# Designing a minibinder against a BadM/Rrf2 family regulator

The target is a BadM/Rrf2 family transcriptional regulator from Candidatus Coatesbacteria.

Target sequence: MHVSTRSEYGCRAMLELARNHGRGRLSADEISNRQEIPERYLEQILLSLRRAGFIHSRRGPGGGYTLVRQPEEVNVADVIRTLDGHLAPVACASETAYQACTREDTCGLRWLWQTVRQDLASRLESTTFADLLKRETG

Starting binder sequence: MLRYEEMLEKYAQIEDDENLEYLLDHYDLLAEVEALMARGKDSAEARQLVAEAETLIADMEAAARAGESLEYYDQFYDGYWRRYDELEAQ

Backbone model:
């Protein structure tokens, strides 16, 4: 299974903002440095997250980004859908899965790949950024 | 947040990325002033800033529907945030 580079970086950015939630704003530079995200890539990702209503922004000194909602209210699936336009199904994120998707309209493997896709969606939809932060303490 | 839901519905109709960014810049300010008021900084000055920002946003939305660039409205951004900072410091 592959998550796109854009979605991976987007989830890293959201995780850092979730970690900082309630403690002020983070600049793009701070997010870039802490999560090792190339700054030009990050700027486009942050704009997409703003348009989707996940984050607020302020320019200038004392500015930066914050989450709109609590980390408990934001699931990973919604972020990936925003950045990729869909959940990264095995077919879209993998050359092997892509080939399987193009051939499987006619056989029982279609059922398998649809089931795997549904299971992935369910896991991502039930995982919040607060859940991810809790995993860091273990 | 009812205001953000209204914003998202309207923004689905705005295809110009630059115009969307200018509009979001002022909506973020409005949301921050309203949050400040909810935390107890509900003054005549805060209410005036909300009213002015709401008027500006309505003008921006009309201009965007008319196909106009919203760059003109960026000139008000720094002034509104200075007023926000003054309110926050009270």
């Amino acid at each position: 299974m592959h998550v796109s580079t854009r979605s991976e970086y987007g989830c890293r950015a959201m995780l850092e903002l979730a970690r900082n939630h309630g403690r002020g704003r983070l600049s793009a530079d701070e997010i870039s440095n802490r999560q090792e995200i190339p700054e030009r890539y990050l700027e486009q990702i942050l704009l997409s997250l703003r348009r989707a209503g996940f984050i607020h922004s302020r320019r200038g000194p004392g500015g930066g980004y914050t989450l709109v909602r609590q980390p408990e209210e934001v699931n990973v699936a919604d972020v990936i859908r925003t950045l990729d336009g869909h959940l990264a199904p095995v077919a879209c994120a993998s050359e092997t899965a892509y080939q399987a998707c193009t051939r499987e309209d006619t056989c029982g493997l279609r059922w398998l790949w649809q089931t795997v896709r549904q299971d992935l969606a369910s896991r991502l939809e039930s995982t919040t950024f607060a859940d991810l932060l809790k995993r860091e303490t273990g | 947040m009812l205001r953000y839901e209204e914003m998202l519905e309207k923004y689905a109709q705005i295809e110009d990325d630059e115009n969307l960014e200018y509009l979001l810049d002022h909506y973020d300010l409005l949301a921050e002033v309203e949050a400040l008021m909810a935390r107890g900084k509900d003054s005549a000055e805060a209410r005036q800033l909300v009213a002015e920002a709401e008027t500006l946003i309505a003008d921006m939305e009309a201009a965007a529907r008319a196909g106009e660039s919203l760059e003109y409205y960026d000139q008000f951004y720094d002034g509104y945030w200075r007023r926000y900072d003054e309110l926050e410091a009270q």

Every structure and outcome here is a computed prediction, with no experimental confirmation.

## 1. Position 85

Problem: The binder's Asp85, in helix 4, forms a salt bridge with target Arg58. After changing aspartate 85 to tyrosine, is binding predicted to be more or less avid?

Solution: Far less avid, it seems. No reliable pose emerges, plausibly because a bulky, neutral ring cannot supply the charge that pairs with Arg58. The starting design remains the parent.

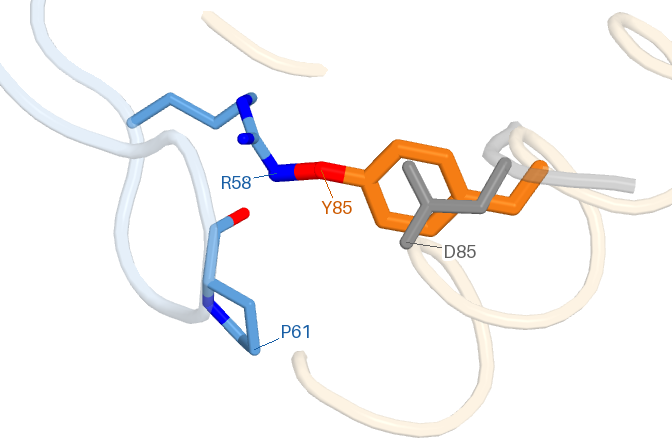
Aspartate 85 to tyrosine near target Arg58 and Pro61, with the old side chain gray, the new one orange and target residues blue. Dashes in these pictures mark polar contacts in a single prediction; the text follows the consensus of the predictions, so the two can differ.

## 2. Position 7

Problem: The binder's Met7, in helix 1, has no steady target contact. Would predicted binding be better or worse after changing methionine 7 to asparagine?

Solution: Better. Asn7 rests against target Ala52 and hydrogen-bonds to its backbone, while binder Leu8 and Tyr11 gain contact with target Arg51. The short amide probably helps seat helix 1. This candidate becomes the parent.

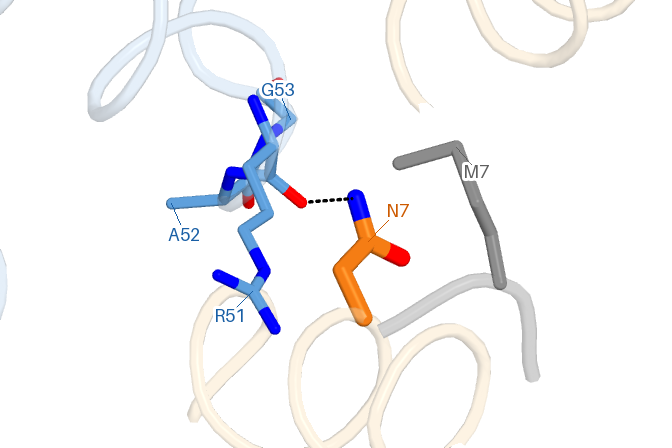
Methionine 7 to asparagine near target Arg51, Ala52 and Gly53, with the old binder laid onto the new pose.

## 3. Position 77

Problem: The binder's Tyr77, in helix 4, lies against target Arg59 and hydrogen-bonds to its backbone. What is the expected effect of changing tyrosine 77 to arginine?

Solution: Essentially none is expected. Arg77 keeps the packing but loses the hydrogen bond and brings like charges together, so the contacts do not explain the tolerance. Tyr77 stays.

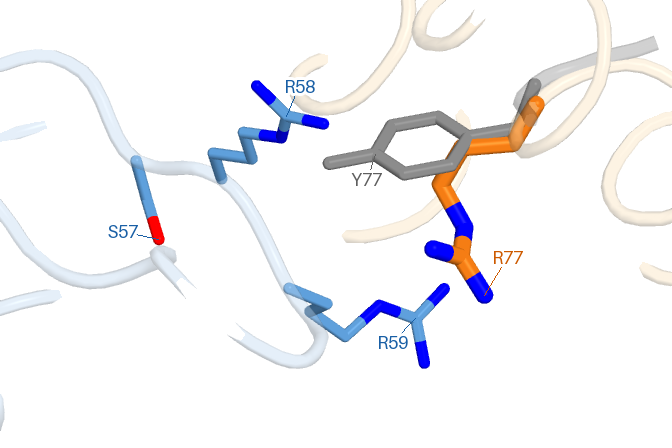
Tyrosine 77 to arginine near target Ser57, Arg58 and Arg59.

## 4. Position 24

Problem: The binder's Leu24, in helix 2, packs against target Arg50 and Arg51, and its backbone hydrogen-bonds to Arg50. Does changing leucine 24 to alanine make modelled binding more or less avid?

Solution: Much less avid. The backbone bond survives, but the packing disappears, and binder Leu8 and Glu21 lose their contacts too. Leucine likely covers the nonpolar stems of the arginines, which a methyl group cannot reach. The parent stands.

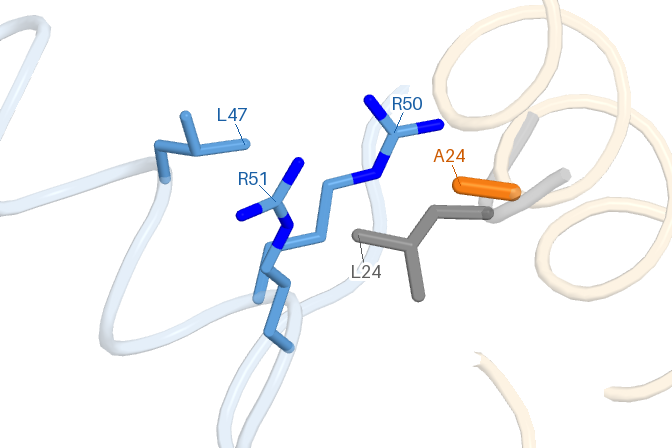
Leucine 24 to alanine near target Leu47, Arg50 and Arg51.

## 5. Position 21

Problem: The binder's Glu21, in helix 2, leans on target Leu47. Is the binder predicted to bind better or worse after changing glutamate 21 to methionine?

Solution: Worse, apparently. Met21 still touches Leu47, and the backbone of binder Ile14 gains a hydrogen bond to target Arg51, but binder Leu8 loses that arginine. Removing negative charge beside an arginine-rich surface may be the cost. Glu21 stays.

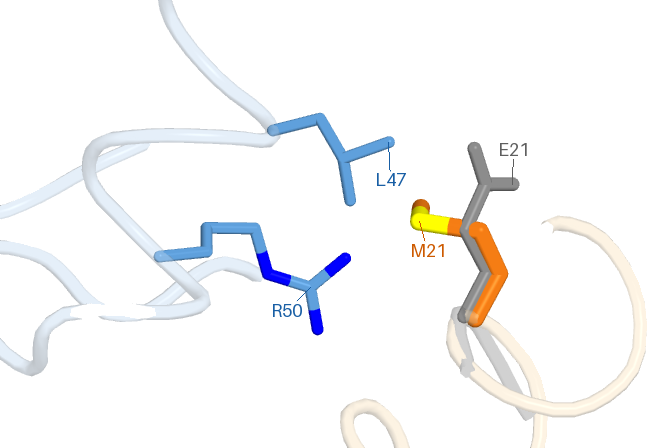
Glutamate 21 to methionine near target Leu47 and Arg50.

## 6. Positions 11, 14 and 20

Problem: The binder's Tyr11 and Leu20 pack against target Arg51, which its loop residue Ile14 only grazes. What should we expect from changing tyrosine 11 to phenylalanine, isoleucine 14 to leucine and leucine 20 to tyrosine?

Solution: Binding is expected to diminish. The pose shifts, and although Tyr20 touches Arg51, binder positions 8, 11, 14 and 24 let go of it. Binder Glu21 trades target Leu47 for a salt bridge with Arg50. The larger ring may crowd the site, but no replacement is tested alone, and none is kept.

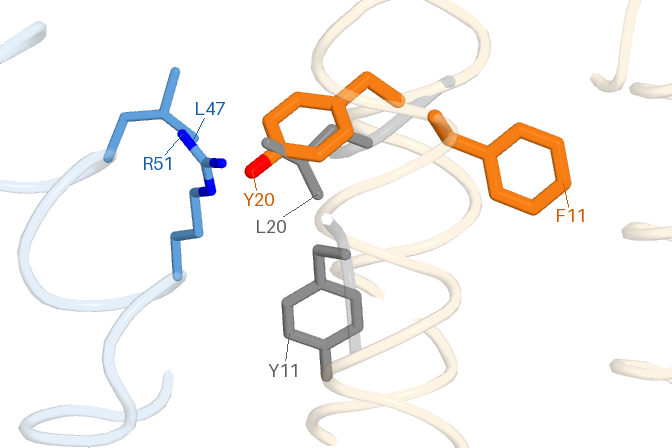
Leucine 20 to tyrosine and tyrosine 11 to phenylalanine near target Leu47 and Arg51.

## 7. Positions 27, 42 and 71

Problem: The binder's Tyr27 (helix 2), Asp42 (a loop) and Glu71 (helix 4) have no steady target contacts. After changing tyrosine 27 to glutamate, aspartate 42 to alanine and glutamate 71 to lysine, is predicted binding more or less avid?

Solution: More avid, it seems. The new residues also make no lasting contact, so the interface offers no explanation. All three pass into the new parent.

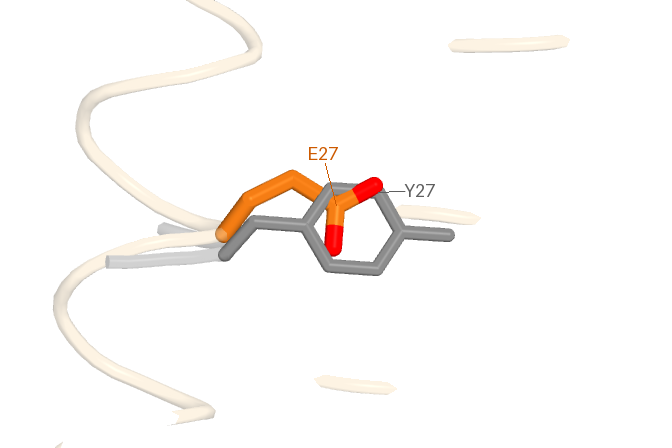
Tyrosine 27 to glutamate, with no target residue close enough to draw.

## 8. Positions 21, 24 and 28

Problem: In binder helix 2, Glu21 touches target Leu47, and Leu24 covers Arg50 and Arg51. Binder Asp28 pairs with target Arg50, touches His56 and hydrogen-bonds to the Ser57 backbone. Would modelled binding be better or worse after changing glutamate 21 to methionine, leucine 24 to glutamine and aspartate 28 to tyrosine?

Solution: Far worse. In a shifted pose, Met21 and Gln24 engage Arg50, and Tyr28 reaches target Arg25 and the strand from His56 to Arg58. These contacts apparently cannot make up for the lost salt bridge, the lost Arg51 packing and binder Tyr4 leaving target Phe54 and Asp78. The parent stands.

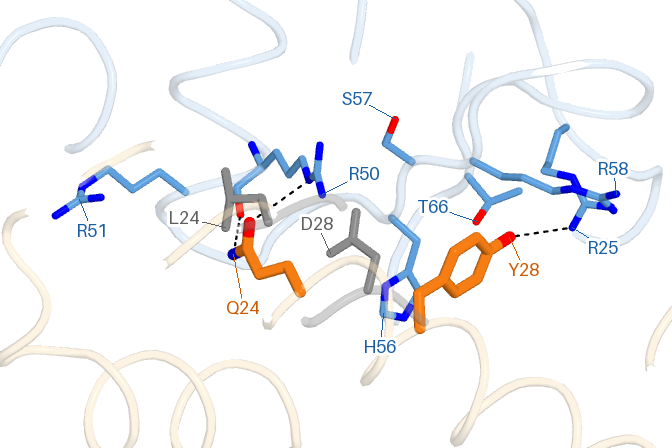
Aspartate 28 to tyrosine and leucine 24 to glutamine near target Arg25, Arg50, Arg51 and His56.

## 9. Positions 3, 4 and 32

Problem: In binder helix 1, Arg3 sits near target Arg69, and Tyr4 touches Ala52, Phe54, Asp78 and Arg81. Binder Glu32 hydrogen-bonds to target His56. What is the expected effect of changing arginine 3 to aspartate, tyrosine 4 to tryptophan and glutamate 32 to glutamine?

Solution: They are expected to enhance binding. Asp3 replaces a like-charge pairing with a salt bridge to Arg69. Trp4 covers target Phe54, Asp78, Arg81 and Thr82, hydrogen-bonding to Asp78. Gln32 bonds to target Arg25 and the Ser57 backbone. Any of these could contribute, and together they make the new parent.

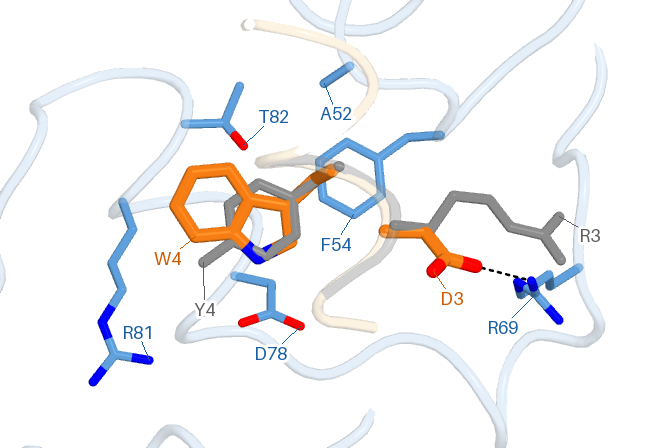
Tyrosine 4 to tryptophan and arginine 3 to aspartate near target Phe54, Arg69, Asp78, Arg81 and Thr82.

## 10. Positions 11, 28 and 81

Problem: The binder's Tyr11 contacts target Arg51, Asp28 engages Arg50, His56 and Ser57, and Trp81 lies against Arg58. Does changing tyrosine 11 to phenylalanine, aspartate 28 to serine and tryptophan 81 to phenylalanine make predicted binding more or less avid?

Solution: Much less avid. Both phenylalanines keep their packing, but Ser28 retains only the bond to the Ser57 backbone, and binder positions 11 and 24 lose their backbone hydrogen bonds. The missing Arg50 salt bridge is a likely contributor. The candidate is dropped.

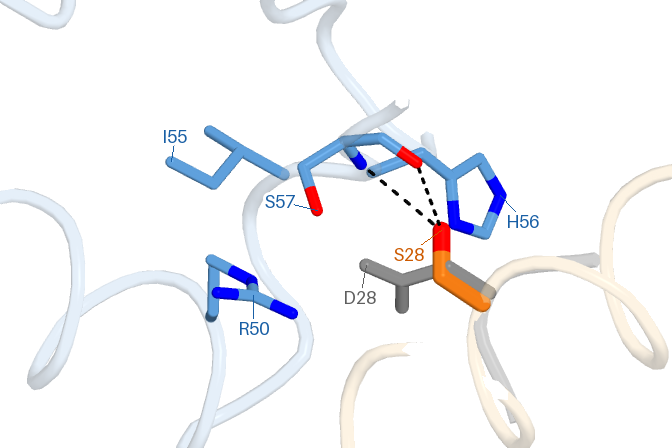
Aspartate 28 to serine near target Arg50, His56 and Ser57.

## 11. Positions 4, 12 and 81

Problem: The binder's Trp4 covers the patch around target Phe54, its loop residue Ala12 brushes Arg51, and Trp81 touches Arg58. Would modelled binding be better or worse after changing tryptophan 4 to glycine, alanine 12 to aspartate and tryptophan 81 to tyrosine?

Solution: Far worse, apparently. Asp12 and Tyr81 keep similar contacts, but Gly4 makes none, and binder Asn7 loses its bond to target Ala52. Glycine leaves the patch bare and may also loosen the helix. The parent stands.

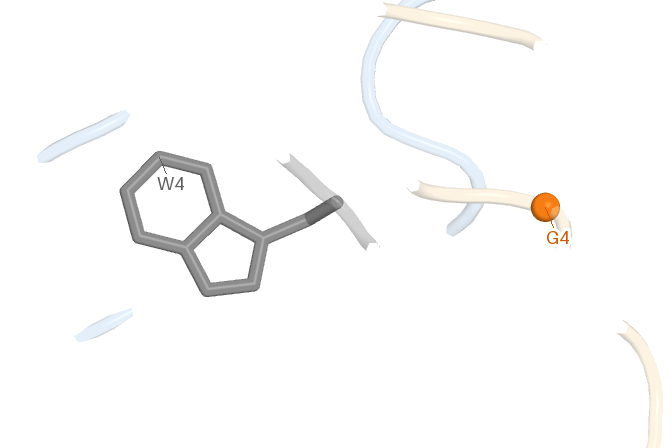
Tryptophan 4 to glycine, with the old binder laid onto the new pose and no target residue close enough to draw.

## 12. Positions 3, 21 and 28

Problem: The binder's Asp3 pairs with target Arg69, Glu21 touches Leu47, and Asp28 pairs with Arg50. What is the expected effect of changing aspartate 3 to glutamate, glutamate 21 to aspartate and aspartate 28 to asparagine?

Solution: Binding is expected to diminish sharply. Glu3 keeps its salt bridge, and Asn28 keeps its hydrogen bonds but not its charge. Asp21 leaves Leu47 to pair with Arg50, while binder Leu24 loses its backbone bond to that arginine. The charge's location may matter, though the replacements cannot be separated. None is kept.

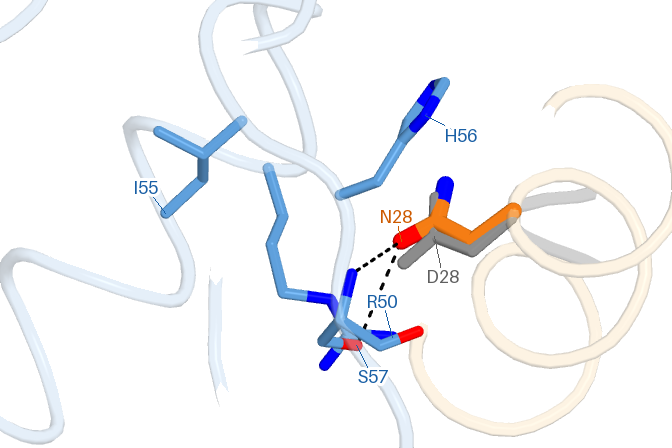
Aspartate 28 to asparagine near target Arg50, His56 and Ser57.

## 13. Position 74

Problem: The binder's Asp74, in helix 4, forms a salt bridge with target Arg59. After changing aspartate 74 to tyrosine, is predicted binding more or less avid?

Solution: Less avid, it seems. Tyr74 packs against Arg59, and binder Glu21 now pairs with that arginine, but this apparently does not replace the original salt bridge. Asp74 stays.

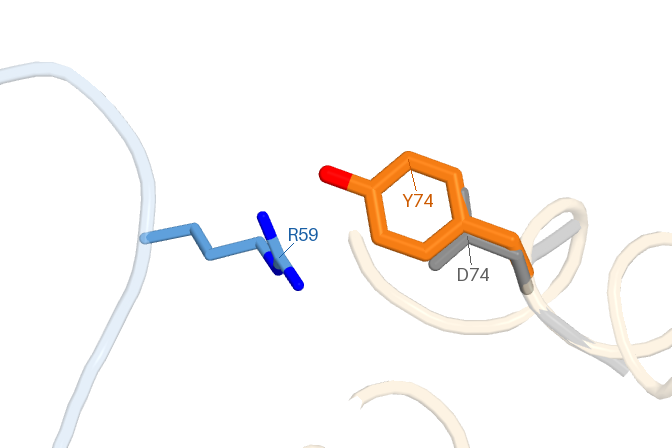
Aspartate 74 to tyrosine beside target Arg59.

## 14. Positions 7, 21 and 85

Problem: The binder's Asn7 bonds to the backbone of target Ala52, Glu21 touches Leu47, and Asp85 pairs with Arg58. Would predicted binding be better or worse after changing asparagine 7 to aspartate, glutamate 21 to arginine and aspartate 85 to valine?

Solution: Far worse, with no trustworthy pose. Each replacement is suspect: Asp7 lacks the amide's hydrogen-bond donor, Arg21 adds positive charge near target arginines, and Val85 cannot form a salt bridge. The parent stands.

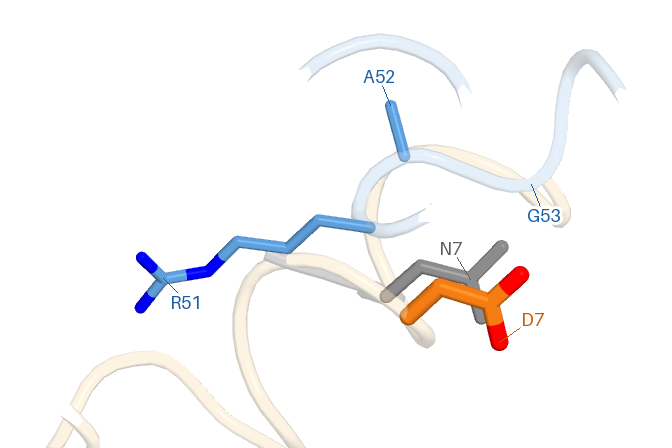
Asparagine 7 to aspartate near target Arg51, Ala52 and Gly53.

## 15. Positions 4, 32 and 50

Problem: The binder's Trp4 covers the target's Phe54 patch, Gln32 bonds to target Arg25 and Ser57, and binder Val50, in helix 3, has no steady contact. What should we expect from changing tryptophan 4 to tyrosine, glutamine 32 to glutamate and valine 50 to leucine?

Solution: Little effect is expected. Tyr4 touches target Ala52, Gly53, Phe54 and Asp78, Glu32 forms a salt bridge with Arg25, and Leu50 stays off the interface. Since positions 4 and 32 revert without evident cost, removing binder Arg3 may explain the gain in candidate 9. The parent is retained.

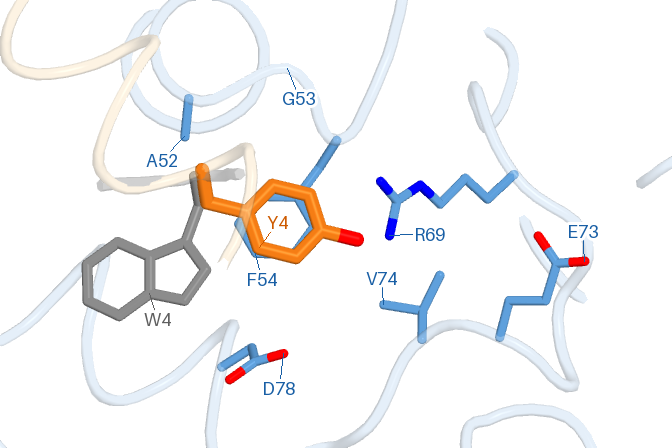
Tryptophan 4 to tyrosine near target Ala52, Gly53, Phe54 and Asp78.

## 16. Positions 17, 24 and 32

Problem: In binder helix 2, Asp17 touches target Leu47, Leu24 covers Arg50 and Arg51, and Gln32 bonds to Arg25 and Ser57. Does changing aspartate 17 to tyrosine, leucine 24 to isoleucine and glutamine 32 to arginine make modelled binding more or less avid?

Solution: Far less avid, and no dependable pose is found. Isoleucine's branching may fit poorly, while the other replacements make the binder less negative against a positive surface. The candidate is dropped.

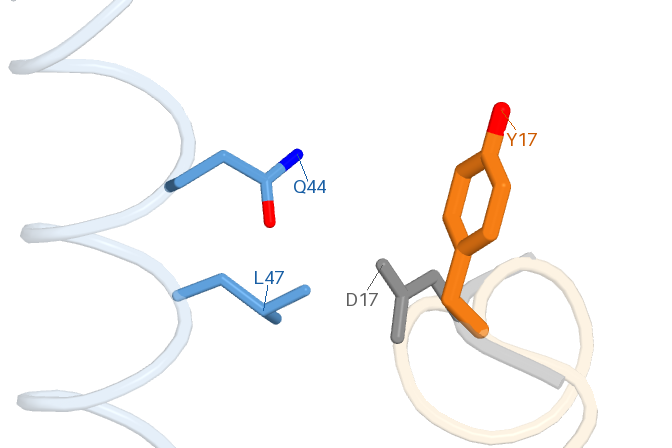
Aspartate 17 to tyrosine near target Gln44 and Leu47, with the candidate laid onto the parent's pose.

## 17. Position 3

Problem: The binder's Asp3 forms a salt bridge with target Arg69. Would predicted binding be better or worse after changing aspartate 3 to tryptophan?

Solution: Neither, it should be similar. Trp3 lies against target Gly53, Phe54 and Arg69, so packing can apparently stand in for the salt bridge. Asp3 stays.

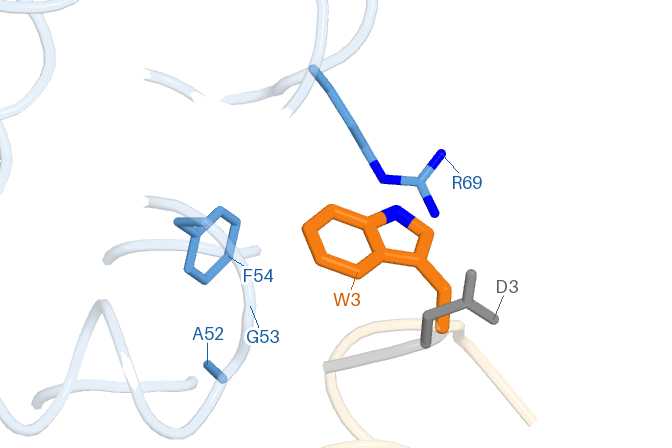
Aspartate 3 to tryptophan near target Gly53, Phe54 and Arg69.

## The resulting design and the target's preferences

The best design is candidate 9, which also carries the replacements from candidates 2 and 7. It has a confidently modelled interface and is predicted to bind far better than the starting binder.

Final binder sequence: MLDWEENLEKYAQIEDDENLEYLLDHEDLLAQVEALMARGKASAEARQLVAEAETLIADMEAAARAGESLKYYDQFYDGYWRRYDELEAQ

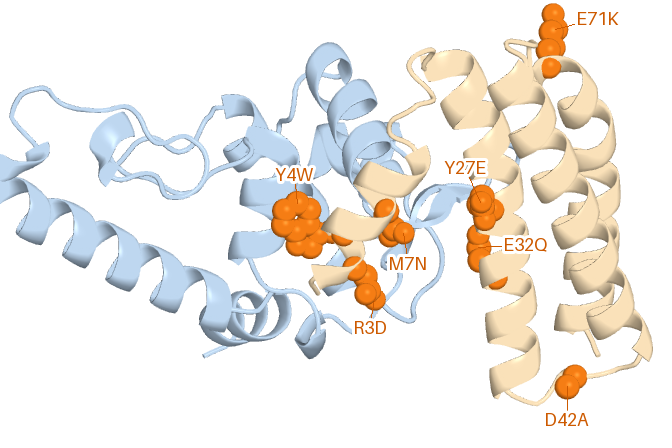
The final complex, with the target pale blue, the binder pale orange and side chains that differ from the start as orange spheres.

The predictions favor acidic binder residues facing the target's arginines: Asp85 at Arg58, Asp74 at Arg59 and probably Asp28 at Arg50, although that position is only changed alongside others. They also favor glutamate at binder position 21, beside target Leu47, and leucine at 24, across the stems of target Arg50 and Arg51.

In binder helix 1, they favor asparagine at 7 for the target's Ala52 backbone and an aromatic ring at 4 for the Phe54 patch. Binder position 3 accepts aspartate or tryptophan beside target Arg69, and position 77 tolerates arginine as well as tyrosine.

The predictions argue against neutralizing the binder's acids at 21, 28, 74 and 85, shrinking the side chains at 4 and 24, or trading established salt bridges for bulk merely because it adds contacts.